Scientist: The target is a Sce7726 family protein from the Cyanobacteriota/Melainabacteria group: MEGSFRVDLAVINSRLHGYEIKSFSDNLDRLPSQQLTYSKIFDRMTLVADERHVAKAVEIVPQWWGLISSRTTKGVTVLNEIWPSRQNLDIDPYALSQLLWRDEALDALRQRGLDRGVRTKPRKVIWQALAACFTLEEIRTVIRQKLAGRKNWRRQAYS

The starting minibinder is: MSELEKLEEAVVREAFKEALKKGVRFTLLNIRPSPKKNTWTIYLYEGDEKGNISKYVGEVKKQ

Here is the predicted structure of the unmutated complex.
Amino acid sequence: MEGSFRVDLAVINSRLHGYEIKSFSDNLDRLPSQQLTYSKIFDRMTLVADERHVAKAVEIVPQWWGLISSRTTKGVTVLNEIWPSRQNLDIDPYALSQLLWRDEALDALRQRGLDRGVRTKPRKVIWQALAACFTLEEIRTVIRQKLAGRKNWRRQAYS
Amino acid sequence: MSELEKLEEAVVREAFKEALKKGVRFTLLNIRPSPKKNTWTIYLYEGDEKGNISKYVGEVKKQ
Repeated sequence: MEGSFRVDLAVINSRLHGYEIKSFSDNLDRLPSQQLTYSKIFDRMTLVADERHVAKAVEIVPQWWGLISSRTTKGVTVLNEIWPSRQNLDIDPYALSQLLWRDEALDALRQRGLDRGVRTKPRKVIWQALAACFTLEEIRTVIRQKLAGRKNWRRQAYS
Repeated sequence: MSELEKLEEAVVREAFKEALKKGVRFTLLNIRPSPKKNTWTIYLYEGDEKGNISKYVGEVKKQ
């Protein structure tokens, strides 16, 4: 996830909630790998899938993902909630930390006096330090603060 | 469900309708309180194919 969300929409207010969209014209070929990646990171996940994809999508995503079907007819889109999302219990702190740019992660460590010894290290070392030294709630707080303050959402991975 | 959570859901549903209708891709939703105006300020971000980011700002009165 190297400093950016790969989902179609992220909501960062109270929870980190990811949304993936599979339109009528999409295929589901990437969905198995996408769900493995997203399920390590988001507190909630919801798939928004064209109704033609729903039956197959149910077999691919975990039961804790929310599922919304869509149907677009003559430019009118109707959304039907099939079931709501539930809380993710299997978040990986290292994967979650990878949402932060190197300078953001280093700044979070510095604010707690934990940046000594890693200031010149590659970003993977800094993410590992964050994952080792912060609780999940602390990492989420850093993410909400840093992402809300970003002026550019796509940046070189080694910035 | 809180007032903020209800607003999130409403904005997300409208964003999906736009994405599915026009192929527009939104990347982030952030909703912040605005105490002086007694409103919620909605920040919705859209990326284009060239990597440019557009920011949409709206306001909704608090209940």

Colleague: Every structure and every effect on binding here is computed rather than measured.

Scientist: What does the binder mutation Lys17Glu do?

Colleague: Predicted affinity is lower. Lys17, on the binder's helix, rests against target Thr77, whereas the glutamate variant has no reliable placement. The charge reversal may matter, though that contact doesn't explain why.

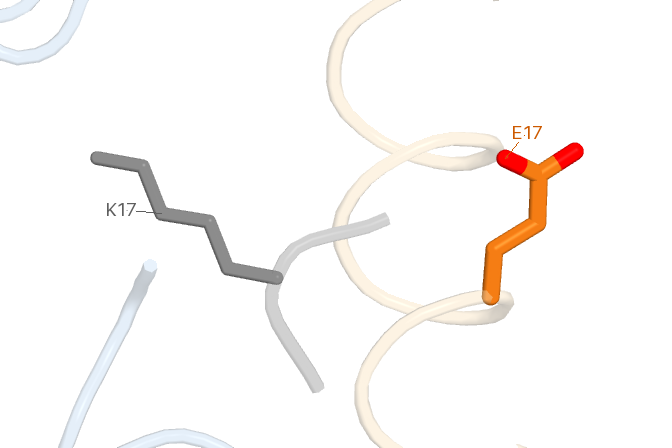
Lys17Glu, with the old side chain gray and the new orange; target residues, otherwise blue, are too distant to appear. These views use one predicted model apiece and draw its polar contacts as dashes; the discussion ignores those that don't recur across predictions.

Scientist: And Val11Ile, on the same helix?

Colleague: It is predicted to bind more weakly than the start. Binder Val11 has no consistent target contact, and the isoleucine variant's position is uncertain, so the cause is unclear.

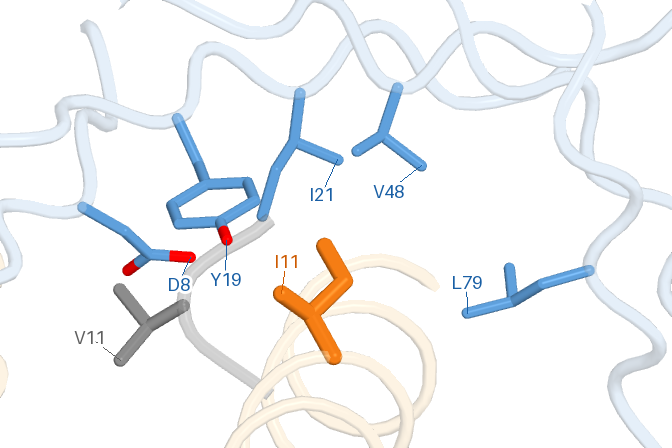
Val11Ile, with target Asp8, Tyr19, Ile21, Val48 and Leu79.

Scientist: What about Arg13Tyr with Leu28Arg?

Colleague: The pair is expected to reduce affinity. Helical Arg13 lies against target Leu79 and hydrogen-bonds to its backbone, while Leu28, on the binder's first strand, meets target Ala10, Ile12 and Trp153. No dependable complex emerges afterwards. A charge probably suits that hydrophobic patch poorly, but either mutation could be responsible.

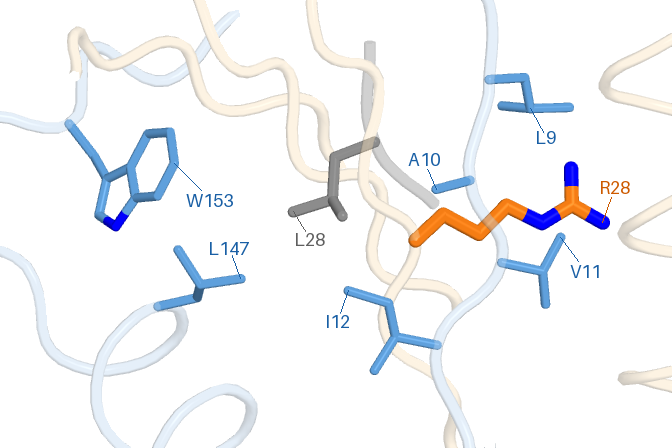
Leu28Arg, with target Ala10, Ile12, Leu147 and Trp153.

Scientist: How do Lys21Arg and Phe26Leu fare together?

Colleague: They give a poorer predicted binder. Helical Lys21 only grazes target Gly75, and first-strand Phe26 brushes target Asp8 and Leu9. Such faint contacts don't explain why the variant cannot be placed reliably.

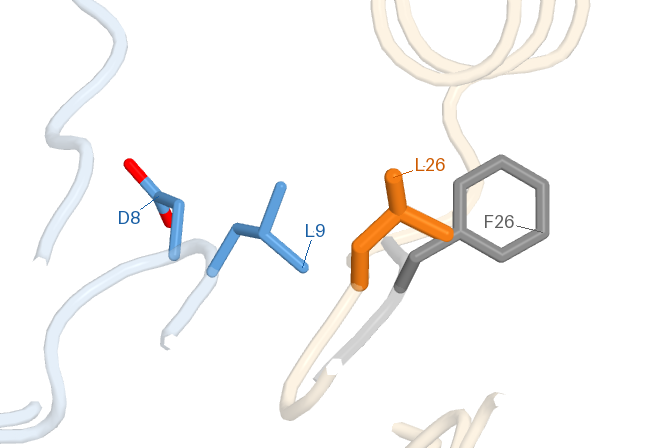
Phe26Leu, with target Asp8 and Leu9.

Scientist: What happens with Leu29Gly?

Colleague: Predicted affinity is lower. First-strand Leu29 pairs its backbone with target Ala10 and leans on target Val11; with glycine, the arrangement is uncertain. Glycine removes the side chain and may make the strand too flexible to pair well.

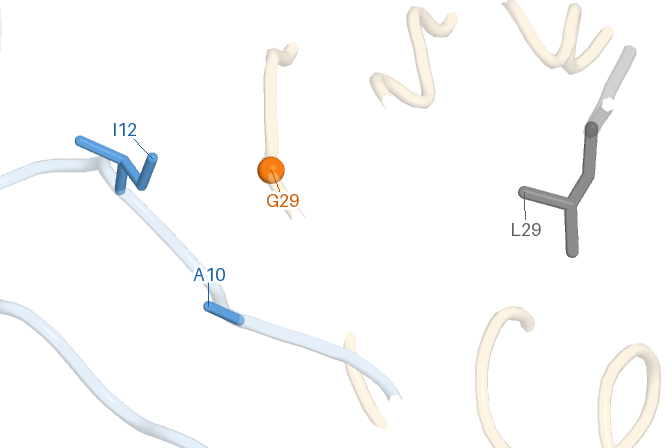
Leu29Gly, with target Ala10 and Ile12.

Scientist: And Glu18Tyr, back on the helix?

Colleague: It is predicted to bind more weakly, so the start remains the running best. Glu18 makes no lasting target contact, and the variant has no trustworthy placement, leaving the result unexplained.

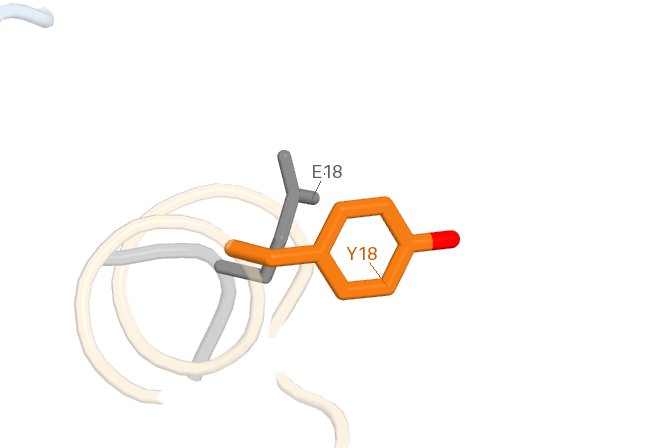
Glu18Tyr, with no target residue near enough to draw.

Scientist: What does Val12Leu with Lys17Arg give?

Colleague: A better predicted binder, which becomes the running best. On the helix, Leu12 keeps valine's contacts with target Leu9 and Tyr19 and adds target Val11, while Arg17 still meets target Thr77. The binder shifts, bringing its Ala19 against target Ile21 and its Ile53 against target Trp153. Broader packing may help, but this trial doesn't separate the mutations.

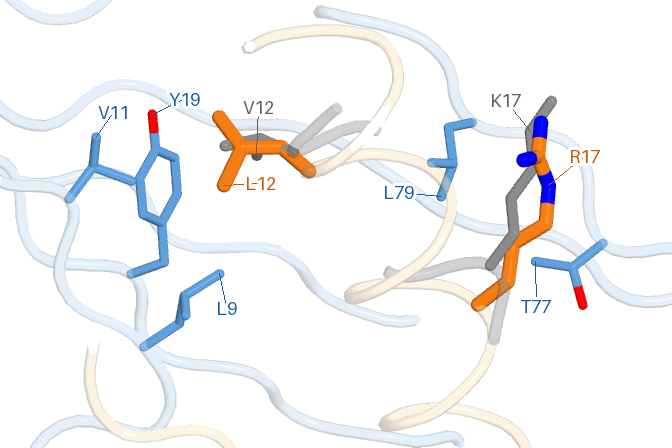
Val12Leu and Lys17Arg, with target Leu9, Val11, Tyr19, Thr77 and Leu79.

Scientist: From there, what about Ile31Asn?

Colleague: It is expected to reduce affinity. First-strand Ile31 only skims target Asn13, and the variant's placement is unresolved. Asparagine favors strands less than isoleucine, which could contribute.

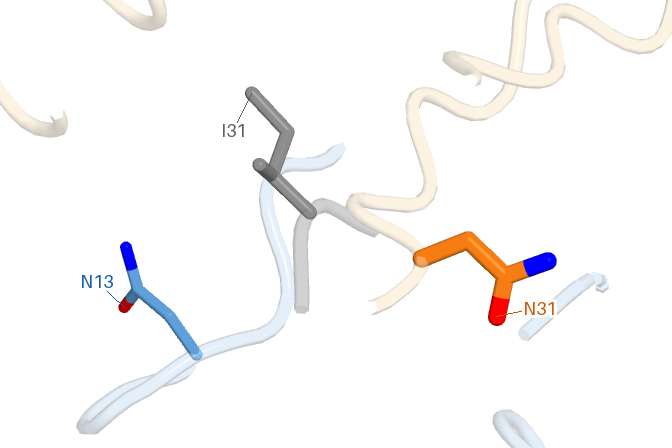
Ile31Asn, with target Asn13.

Scientist: And Phe26His with Asn30Tyr, on that strand?

Colleague: This variant is predicted to bind more tightly, and both mutations carry forward. Phe26 and Asn30 hardly engage the target, whereas His26 hydrogen-bonds to the backbone of target Arg6 and Val7, and Tyr30 lies against target Arg144. Binder Val24 now meets target Asp8, while binder Thr27 pairs with that residue's backbone and touches target Leu9. Histidine's ring offers hydrogen bonding that phenylalanine's lacks, plausibly securing the strand, though neither mutation is tested alone.

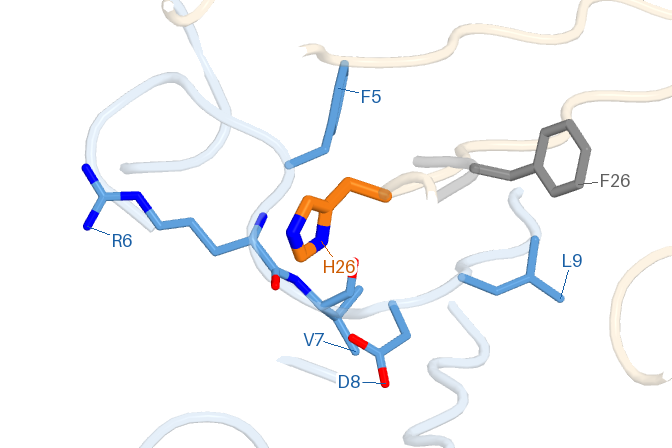
Phe26His, with target Phe5, Arg6, Val7, Asp8 and Leu9.

Scientist: What do Lys55Trp and Gly58Ile do on the third strand?

Colleague: Predicted affinity is far lower. In place of glancing contacts, Trp55 sits against target Trp101, Leu147, Arg150 and Trp153 and pairs backbones with target Arg154, while Ile58 meets target Tyr158. Binder Leu28 loses target Phe5, but the contacts don't account for so large a drop. Added packing doesn't guarantee improvement.

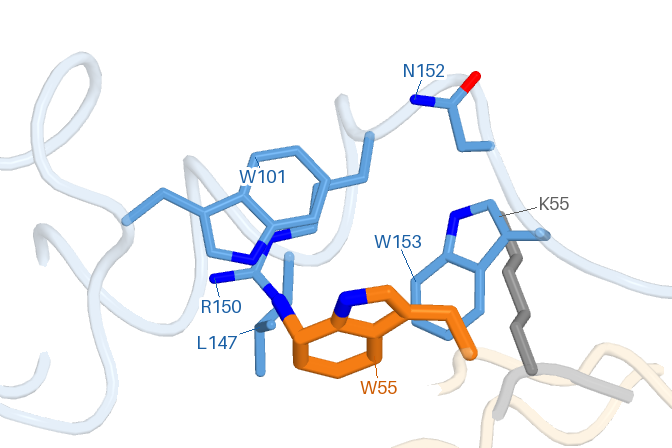
Lys55Trp, with target Trp101, Leu147, Arg150, Asn152 and Trp153.

Scientist: How about Phe16Leu, on the helix?

Colleague: It is expected to enhance affinity and joins the running best. Leu16 keeps phenylalanine's contacts with target Tyr19, Val48 and Leu79, trading target Leu9 for Ile21. Binder Leu12 loses target Val11, and binder Ala19 loses target Ile21. The smaller hydrophobic side chain may fit this pocket more comfortably.

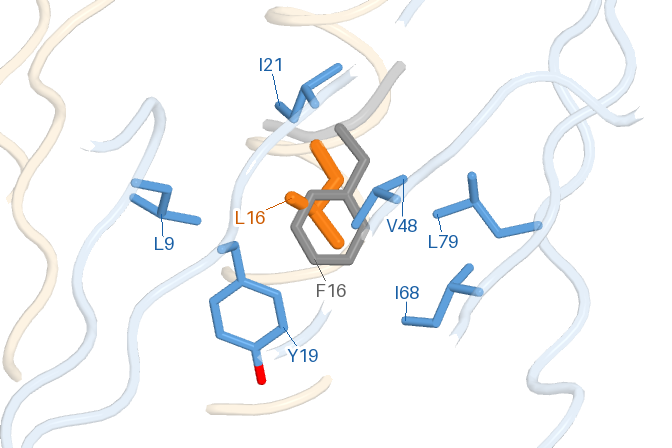
Phe16Leu, with target Leu9, Tyr19, Ile21, Val48, Ile68 and Leu79.

Scientist: And Leu16Glu together with Leu28Lys?

Colleague: That is a poorer predicted binder, and it sits differently. Glu16 holds none of leucine's pocket contacts. Lys28 merely brushes target His17, giving up target Phe5, Ala10, Ile12, Leu147 and Trp153. Burying charges is probably costly, although each mutation's share is unknown.

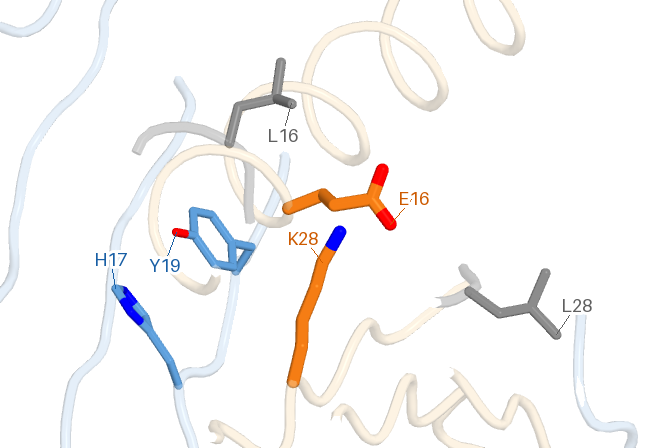
Leu16Glu and Leu28Lys, with target His17 and Tyr19.

Scientist: What does Glu8Asp do?

Colleague: It is predicted to bind far more weakly. Helical Glu8 lies along target Val11 and Asn13, while the aspartate variant lacks a reliable placement. The charge is unchanged, so shorter reach or aspartate's weaker helix preference may be responsible.

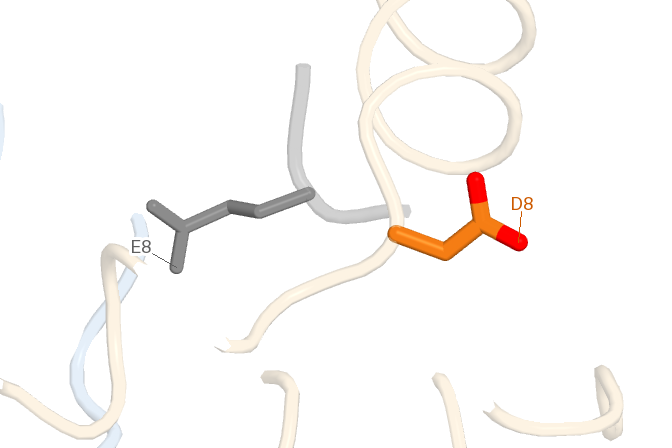
Glu8Asp, with no target residue near enough to draw.

Scientist: What about Leu12Val, restoring the starting residue?

Colleague: Predicted affinity is higher, making this the running best. Both side chains touch target Leu9 and Tyr19, and binder Glu8 loses target Asn13, so the contacts offer no clear reason. This hints that Arg17 drives the earlier paired gain, though the surrounding sequence now differs.

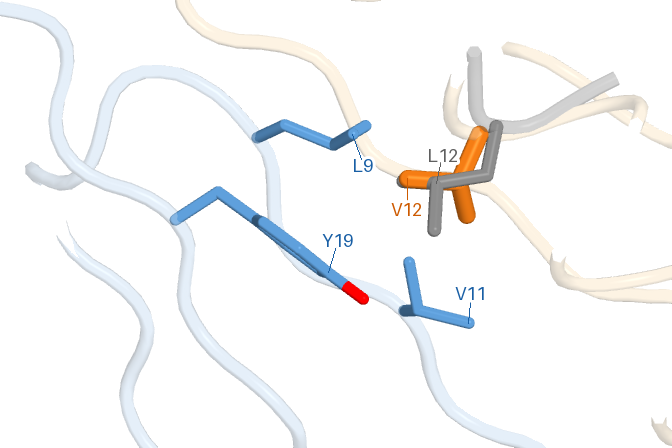
Leu12Val, with target Leu9, Val11 and Tyr19.

Scientist: And Val12Ile?

Colleague: It gives a far poorer predicted binder. The new side chain keeps target Tyr19 but swaps target Leu9 for Val11, which binder Glu8 stops touching. Binder Ile31 also moves its backbone hydrogen bond from target Asn13 to target Ile12. With leucine also trailing valine, space here seems limited.

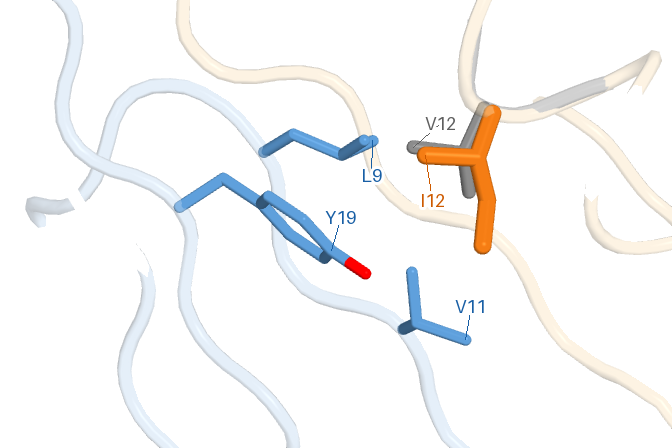
Val12Ile, with target Leu9, Val11 and Tyr19.

Scientist: How do Glu5Ile and Glu8Lys fare on the helix?

Colleague: They are expected to reduce affinity greatly. Ile5 loses glutamate's faint contact with target Arg15, while Lys8 still rests on target Val11. Binder Arg25 gains a salt bridge to target Asp8, but binder Ile31 loses its hydrogen bond to target Asn13. Making the helix more positive near target Arg15 may hurt, though neither mutation is isolated.

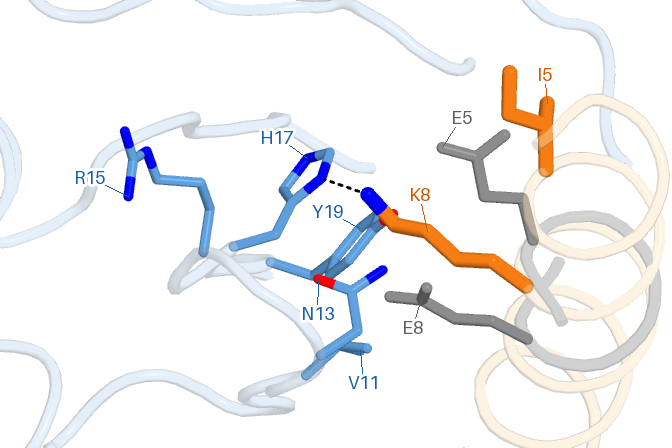
Glu5Ile and Glu8Lys, with target Val11, Asn13, Arg15, His17 and Tyr19.

Scientist: What happens with Leu20Ile?

Colleague: Predicted affinity is lower. This helix position keeps target Ile21 and Thr77 but loses Ser23. Binder His26 loses its hydrogen bonds to the target backbone, although binder Arg25 gains a salt bridge to target Asp8. Branching closer to the backbone may nudge the neighboring strand.

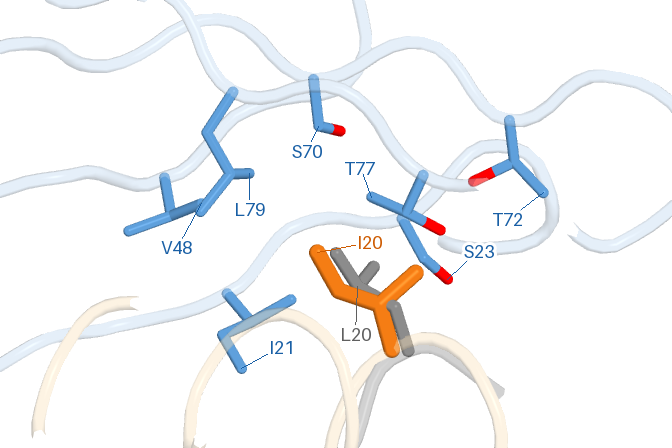
Leu20Ile, with target Ile21, Ser23, Thr77 and nearby residues.

Scientist: And Leu28Trp?

Colleague: It is predicted to bind more weakly. Trp28 keeps target Ala10 and Ile12 but exchanges target Phe5 and Trp153 for Leu99 and Leu147. Binder His26 again loses its hydrogen bonds, suggesting that the bulky ring displaces the strand.

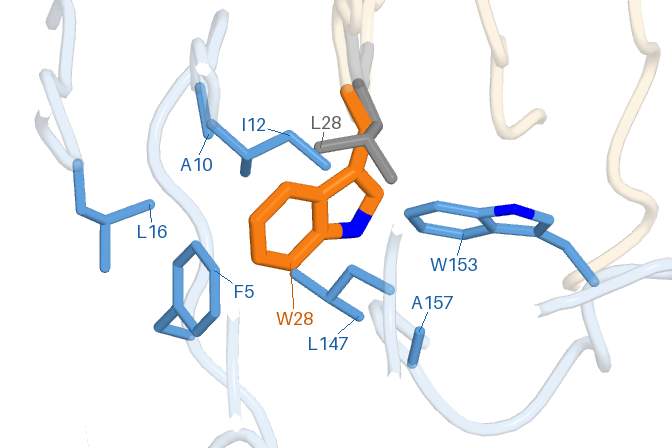
Leu28Trp, with target Phe5, Ala10, Ile12, Leu147 and Trp153.

Scientist: Which design is best overall?

Colleague: The one carrying Phe16Leu, Lys17Arg, Phe26His and Asn30Tyr, a far better predicted binder than the start, with a confidently modelled interface: MSELEKLEEAVVREALREALKKGVRHTLLYIRPSPKKNTWTIYLYEGDEKGNISKYVGEVKKQ

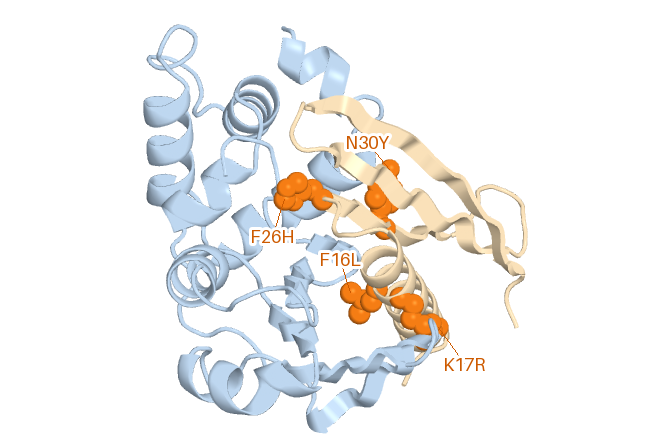
The final complex, with the target pale blue, the binder pale orange and side chains differing from the start as orange spheres.

Scientist: So what does this target want from a binder?

Colleague: The predictions favor a helix covering the hydrophobic surface around target Leu9, Tyr19, Ile21, Val48 and Leu79. On the binder, that means compact valine at 12 and leucines at 16 and 20, flanked by glutamate at 8 and arginines at 13 and 17.

They also favor a strand in which binder Thr27, Leu29 and Ile31 make backbone hydrogen bonds along target Asp8 to Asn13. Binder Leu28 fills the patch by target Trp153, His26 bonds to the target backbone, and Tyr30 ends up against target Ile12 and Ala148. Support for His26, Tyr30 and both arginines comes from paired mutations.

Avoid charges at binder positions 16 and 28, extra bulk at 12 or 28, aspartate at 8, isoleucine at 20, a more positive start to the helix, and poor strand formers at 29 and 31.